Substitutions in a minibinder against an archaeal DnaD N-terminal domain

A tryptophan, with aliphatic and charged side chains following it along a helix, marks the site on this target, an archaeal DnaD N-terminal domain-containing protein. The binder is an 89-residue minibinder. Every structure and binding outcome here comes from computation, with nothing measured.

Target sequence: MVDFACKEFQIEAVIKCGLNLTKAELLVLKHLLGHNNKWFTTEQIAADLSLDISTVQRSAKKLTEKKVLQKYQNNLEGGGYFFVYRIRNKREIRELIMEIIHSWVERVEKELIVWEEEQNIITVP

Starting binder: SPIEEELKYLKNPDQVFFGYLTLIALALREGNPELAEEYLEQFLEFLERYAAGDGGDDDDDDDDDDDFFFNDANFIKKLRAFLRALSAQ

Here is the predicted structure of the unmutated complex.
């Protein structure tokens, strides 16, 4: 059995395909995967990757909505706040990948039923 | 199975992708989770090889087709094309 934690490019490929990520969004993901214990602002990510800030903001928002990143609000003593982002832990990422694969299989199963009914094909024993 | 035999000769990454997903779905429907897990392992190995070096010049030539095999809009369309190809054999 392949050790899931040691195959990071398998993880990246499944997430990129399953979440329909652009190249820039994948770069943000890879950066945070490589620094999995650190919290980042979007400004820090943009500086580290030499990407436009609006691109990073959209990427972080998408990745958070898709449950790849976690987001935390830091409140400032003088008022105001800012957001920081971090990759979810390895268990959560594994669960996400398995949910993506199960979703793909479920979609295939639904279409197989329709296809078998329409095509008069020999059914699986 | 016929699908498993066809996977050995498939050249199109889309066909390999949907072939593995179909094998996993069929194994689960037959109540054989061990076989489904075996196909899942092969599927993950395929994705690793595809991501690691199957693309020659895949840098930013066409942004709309930058996704792996599909986007949400065309997943079912490509799956139906795969199933029709199976029927044509």
């Amino acid at each position: 059995m392949v050790d899931f934690a040691c195959k990071e490019f398998q993880i990246e490929a499944v997430i990129k395909c399953g979440l329909n990520l652009t190249k820039a969004e994948l770069l943000v993901l890879k950066h945070l995967l490589g620094h999995n214990n650190k919290w980042f602002t979007t400004e820090q990510i943009a500086a580290d990757l030499s990407l436009d800030i609006s691109t990073v903001q959209r990427s972080a928002k998408k990745l958070t909505e898709k449950k790849v990143l976690q987001k935390y609000q830091n409140n400032l003593e003088g008022g105001g706040y800012f957001f920081v982002y971090r990759i979810r832990n390895k268990r959560e990422i594994r669960e996400l990948i398995m949910e993506i694969i199960h979703s793909w299989v479920e979609r295939v199963e639904k279409e197989l039923i329709v296809w078998e009914e329409e095509q008069n094909i020999i059914t699986v024993p | 199975s016929p699908i498993e035999e066809e996977l050995k000769y498939l050249k199109n990454p889309d066909q390999v992708f949907f072939g593995y997903l179909t094998l996993i779905a069929l194994a689960l429907r037959e109540g054989n989770p061990e076989l489904a897990e075996e196909y899942l392992e092969q599927f993950l190995e395929f994705l690793e090889r595809y991501a690691a070096g199957d693309g020659g010049d895949d840098d930013d030539d066409d942004d709309d087709d930058d996704d792996f095999f599909f986007n949400d809009a065309n997943f079912i369309k490509k799956l139906r094309a795969f199933l029709r190809a199976l029927s044509a054999q």

At the start, binder F17, L21, F43 and F75 gather around that tryptophan, target W104. The binder's third helix runs past target F9 and Q10, and its fourth follows target R107, E111 and W115. Each candidate adds substitutions to the working design, the best so far, and is compared with it.

The first candidate is mutant E30L+I76T; its predicted binding is enhanced. Position 30, in the second helix, makes no lasting target contact as either residue. In the fourth helix, I76 lies against target E111, whereas the smaller threonine only grazes E111 and R107. Binder D72 gains a backbone hydrogen bond with target R107, and binder L44 loses one with target Q10. Threonine may suit these charged neighbours better, though its effect is not isolated. Both substitutions enter the working design.

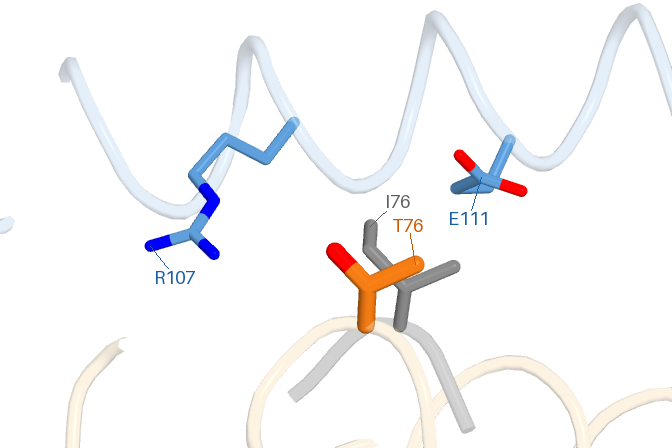
I76T near target R107 and E111, with the old side chain gray, the new one orange and target residues blue. These views use one predicted model apiece and draw its polar contacts as dashes; the description keeps to bonds found in a majority of the models.

Versus the working design, E48K+D59E is predicted to be about an equally good binder. Lysine at 48, in the third helix, loosens the contact with target Q10, and the longer acid at loop position 59 gives up a salt bridge with target K23. Neither interaction seems essential. The working design stays as it is.

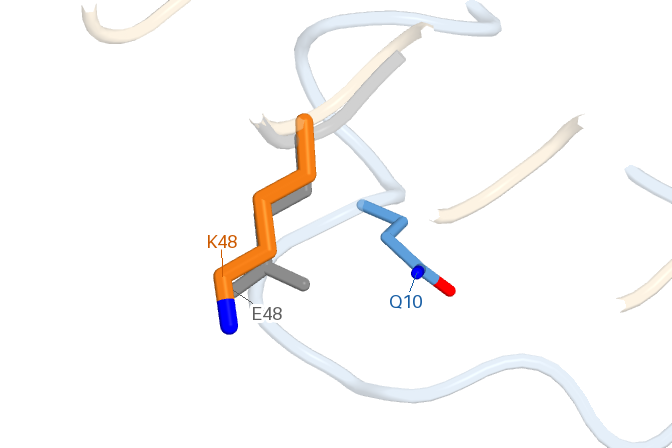
E48K beside target Q10.

The F43H+E48K variant is set against the working design, and its computed binding is inferior. F43, in the third helix, rests on target W104, which histidine hardly reaches. K48 now meets target F9, and binder L47 picks up target C17. Since E48K was tolerated in the previous pairing, the likelier cause is the smaller, more polar ring at 43 covering the tryptophan poorly. The pair is dropped.

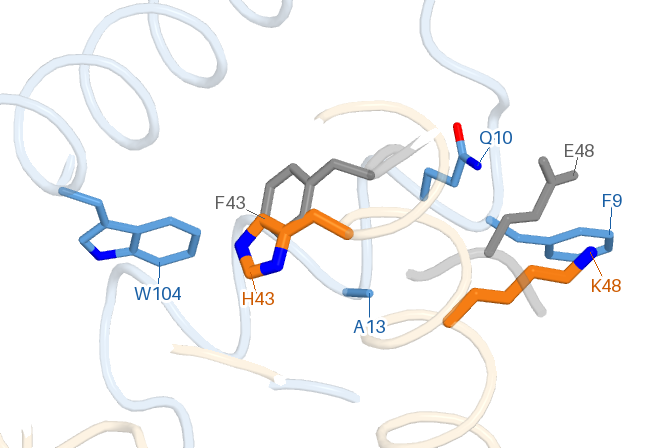
F43H and E48K with target F9, Q10, A13 and W104.

Should F43T+L83I be made, recognition of the target is expected to deteriorate sharply. No reliable bound arrangement emerges, so the new contacts are unknown. Threonine removes the ring that meets target W104. Isoleucine puts a branch close to the fourth helix's backbone, where L83 lies against target E111, L112 and W115 and makes a backbone hydrogen bond with W115. Either could contribute, and neither is kept.

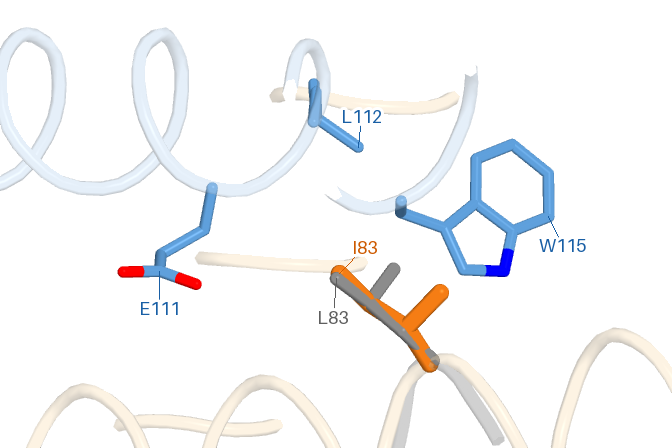
L83I with target E111, L112 and W115.

Note on G55E+L83F: predicted binding goes up. F83 retains the leucine's partners and its hydrogen bond, plausibly offering a broader surface to target L112 and W115. Position 55, in the third helix, has no persistent contact before or after, although glutamate generally favors a helix more than glycine does. Binder L47 also gains target V14. The credit cannot be divided, and both substitutions are carried forward.

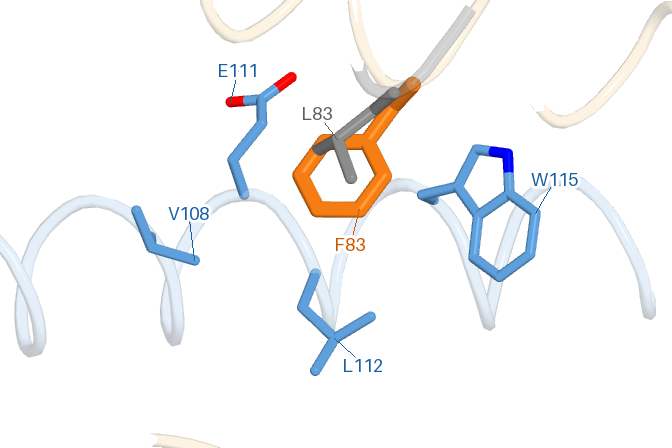
L83F among target V108, E111, L112 and W115.

Binding under T22L+Y50A+A51V+D66G is predicted to be improved. In the second helix, T22 touches target L112, and leucine extends that contact to V108. In the third, valine at 51 keeps target A13 and adds K16. Positions 50 and 66 remain without lasting contacts. Binder E37 gains target V2, while binder L26 leaves target L112 and binder R29 loses a salt bridge with target E109. Fuller nonpolar coverage is a reasonable explanation for the gain, and all four join the working design.

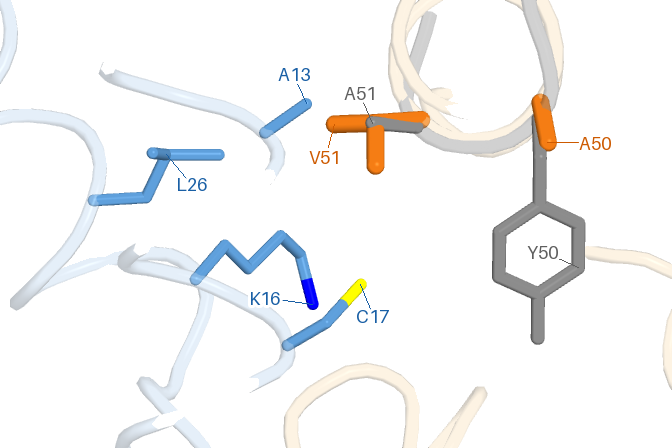
A51V and Y50A with target A13, K16, C17 and L26.

The next mutant is I24D+P33N+E37S+S87E; its modelled binding is greatly diminished. Aspartate at 24, in the second helix, only skims target V105, where isoleucine sat snugly. N33 hydrogen-bonds to the backbone of target M1, S37 lets go of target V2, and E87 keeps serine's hydrogen bond to target W115 but not the one to Q119. The binder shifts, losing the contact of its L40 with target I101 and the backbone hydrogen bonds of its D72 and F83. A charge facing valine is one plausible cause. The set is discarded.

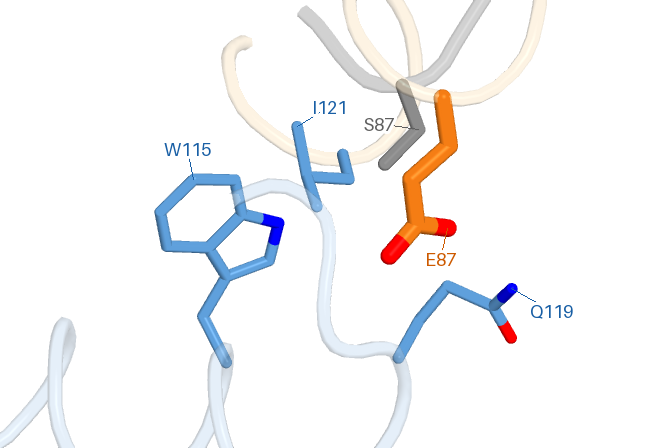
S87E near target W115, Q119 and I121.

Compared with the working design, A36M+E48D+E55L+F75M is predicted to be a far weaker binder. It has no dependable placement on the target. In the working design, A36 brushes target V2, E48 meets target F9 and Q10, E55 now forms a salt bridge with target K30, and F75 sits against target W104 and R107. Losing that ring or that charge could matter, but the effects cannot be separated. None is retained.

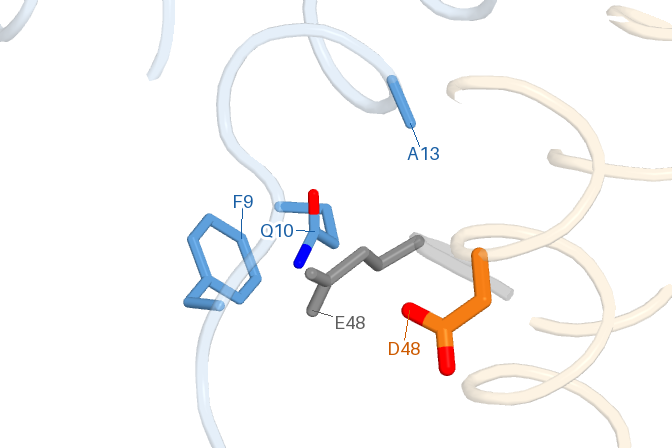
E48D beside target F9, Q10 and A13.

When A36L+L40K is set against the working design, its predicted binding is inferior. Both positions lie in the third helix. L36 loses alanine's faint contact with target V2. L40 spans target F4 and I101, while lysine keeps only F4, and binder L47 comes away from target A13 and C17. New salt bridges, binder R29 to target E109 and binder D60 to target K23, do not make up the difference. This nonpolar patch probably suits a charge poorly, and the pair is set aside.

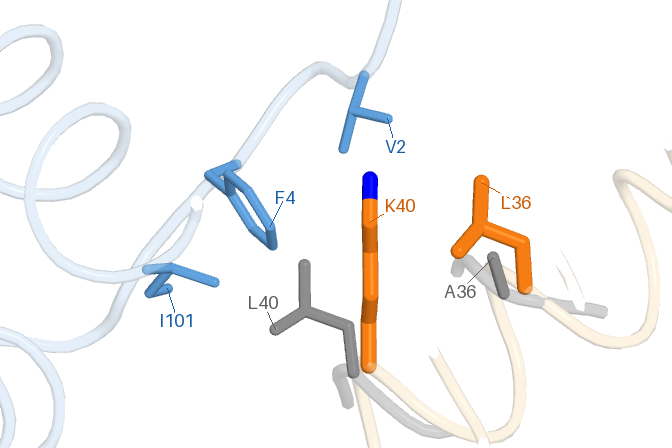
L40K and A36L with target V2, F4 and I101.

Should G56A+D72E be made, recognition of the target is expected to continue essentially unaltered. Loop position 56 holds no steady contact either way. In the fourth helix, E72 keeps the salt bridge with target R107 but loses aspartate's backbone hydrogen bond, while binder F70 gains one with target N20. Either acid appears to serve, and the working design is unchanged.

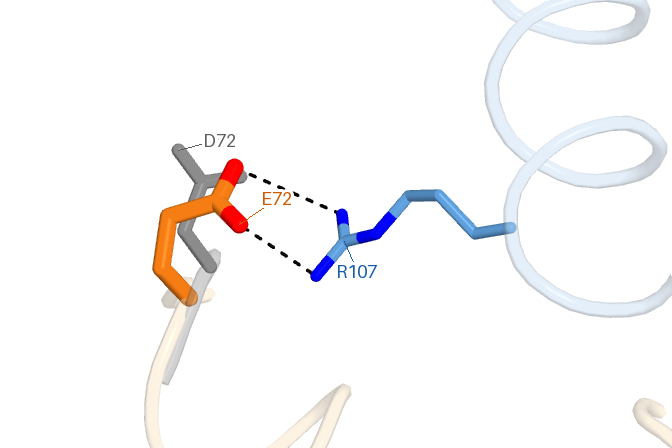
D72E beside target R107.

Note on E48A+D72E: predicted binding stays about level. Alanine still touches target Q10 but gives up F9, and E72 again pairs with target R107. The bond from binder F70 to target N20 recurs, while binder E37 and L86 lose target V2 and W115, respectively. Position 48 seems to need neither its charge nor its length. Nothing is carried forward.

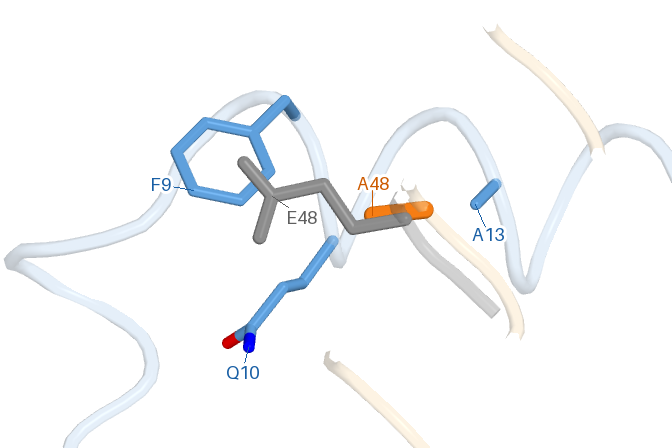
E48A with target F9, Q10 and A13.

Binding under P33D+L40M+E55R+F75Y is predicted to be severely impaired. D33 engages target M1 and V2, and M40 trades target I101 for K7. R55 loses the salt bridge with target K30, as expected for like charges, and Y75 loses both target W104 and R107. The binder settles differently, its I24 leaving target V105 and its L44 leaving target F4 and Q10. New contacts near the target's N-terminus apparently cannot replace this packing. The set is dropped.

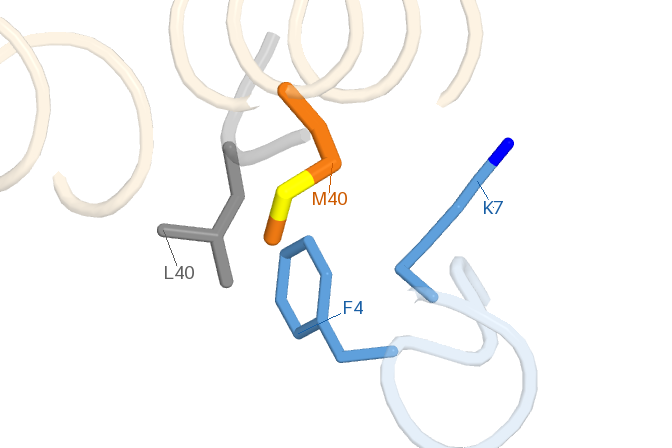
L40M with target F4 and K7, the old binder superimposed on the new pose.

For mutant L47Y+V51M, computed binding is greatly diminished. L47, in the third helix, nestles among target A13, V14, C17 and W104. Tyrosine keeps only C17 of these, turning toward target K16 and hydrogen-bonding to target N20. M51 loses target A13 and just grazes K16. The binder moves, and its L44 exchanges target F4 and Q10 for V14. The larger side chains may simply not fit here, and neither is kept.

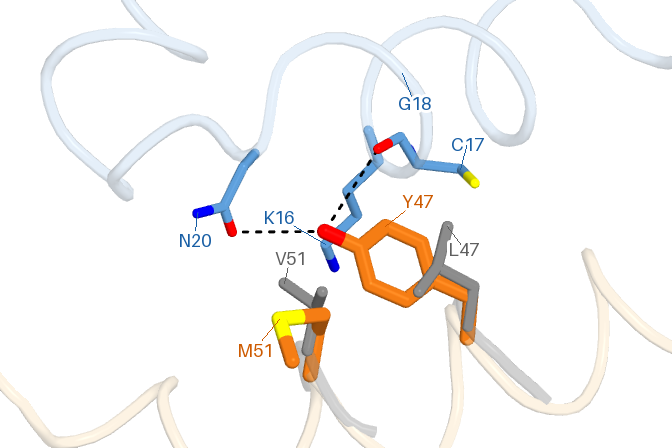
L47Y and V51M with target K16, C17, G18 and N20, the old binder superimposed on the new pose.

Versus the working design, E45Q+E48A+F69Y+D72E is predicted to bind about equally well. Position 45 skims target Q10 as either residue, A48 retains target F9 and Q10, and E72 keeps the salt bridge with target R107. In the loop, F69 leans on target C17, whereas tyrosine only brushes target N20, suggesting that this ring contact is dispensable. The working design stands.

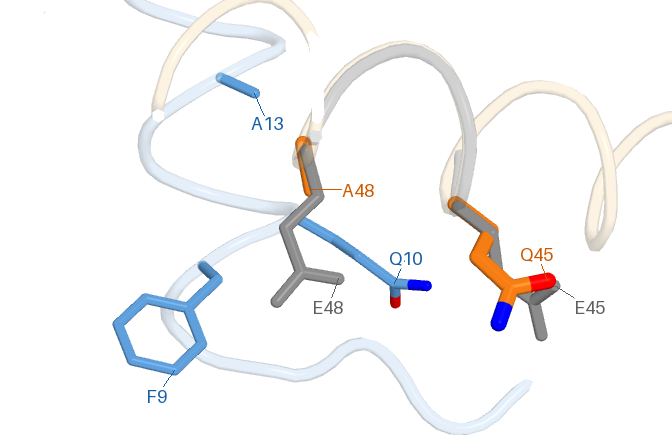
E48A and E45Q near target F9, Q10 and A13.

The L28F+E37Y+T76V+L79M variant is weighed against the working design, and its modelled binding is far inferior. No trustworthy complex is obtained. Beforehand, L28 and T76 lightly touch target V105 and R107, respectively, E37 meets target V2, and L79 in the fourth helix lies against target V108 and E111. Added bulk or a poorer fit at 79 could be responsible, but the contacts do not settle it. All four are discarded.

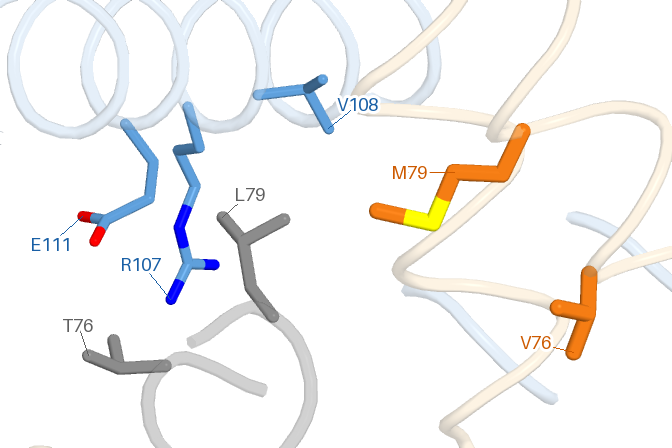
L79M and T76V with target R107, V108 and E111, the variant superimposed on the earlier design's pose.

Should L28R+D72E be made, predicted recognition of the target remains much the same. In the second helix, arginine makes fuller contact with target V105 than leucine does and adds a salt bridge with target E109, which binder A25 also touches. E72 keeps both of aspartate's bonds with target R107. The extra contacts bring no evident gain, perhaps because water competes for the charges. The pair is not adopted.

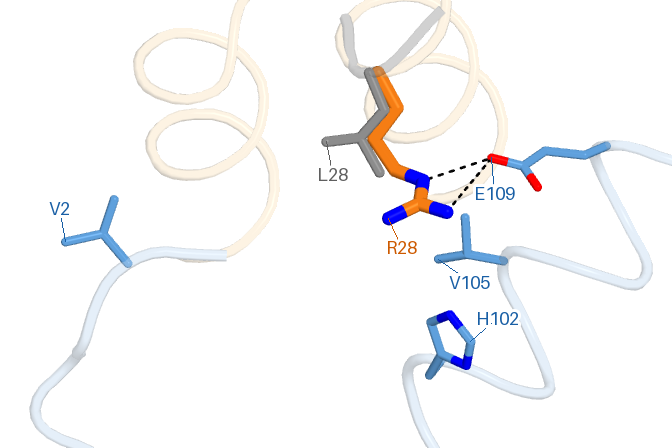
L28R with target V2, H102, V105 and E109.

Note on F17L+V51N+R80K+F83Y: predicted binding goes down steeply. The variant finds no credible bound position. It removes a ring from beside target W104, places a polar amide where valine meets target A13 and K16, shortens the side chain paired with target E111, and adds a hydroxyl to the ring against target L112 and W115. Any of these might contribute, and none is kept.

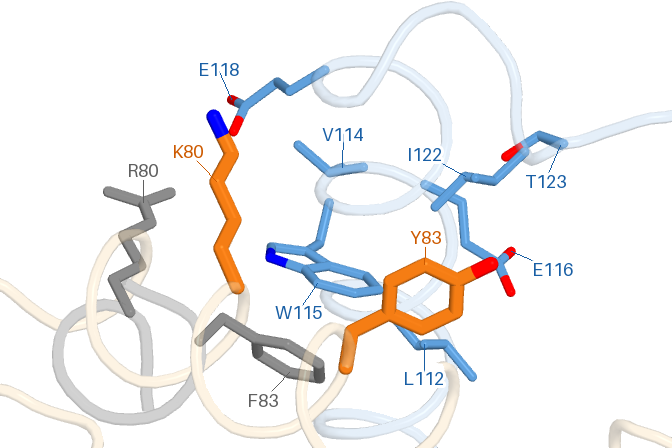
F83Y and R80K with target residues including L112, W115 and E116, the variant superimposed on the earlier design's pose.

The best design overall carries T22L+E30L+Y50A+A51V+G55E+D66G+I76T+L83F. It is predicted to bind far better than the starting design, with a confidently modelled interface.

Final binder: SPIEEELKYLKNPDQVFFGYLLLIALALRLGNPELAEEYLEQFLEFLERAVAGDEGDDDDDDDDDGDFFFNDANFTKKLRAFFRALSAQ

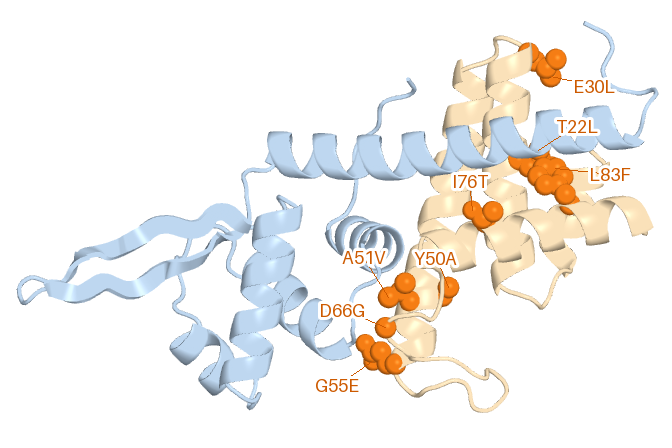
The final complex, with the target pale blue, the binder pale orange and side chains that differ from the start as orange spheres.

The predictions favor continuous nonpolar cover of the target helix running from I101 to W115. Target W104 is enclosed by binder F17, L21, F43, L47 and F75. Leucines at binder 21, 22 and 79 cover target V108, binder I24 meets target V105, and binder F83 lies against target L112 and W115. Along the third helix, the favored binder residues are aliphatic and moderate in size: L40 for target F4 and I101, L47 for target A13, V14 and C17, and V51 for target A13 and K16. Most of these preferences are inferred from grouped substitutions.

Around this core, the favored design pairs binder R29, E55, D72 and R80 with target E116, K30, R107 and E111, respectively. Either acid serves at binder 72, position 48 tolerates alanine or lysine, and extra salt bridges alone promise little. The predictions argue against removing or making more polar the rings around target W104, putting charges at binder 24 or 40, and enlarging binder 47 and 51 together.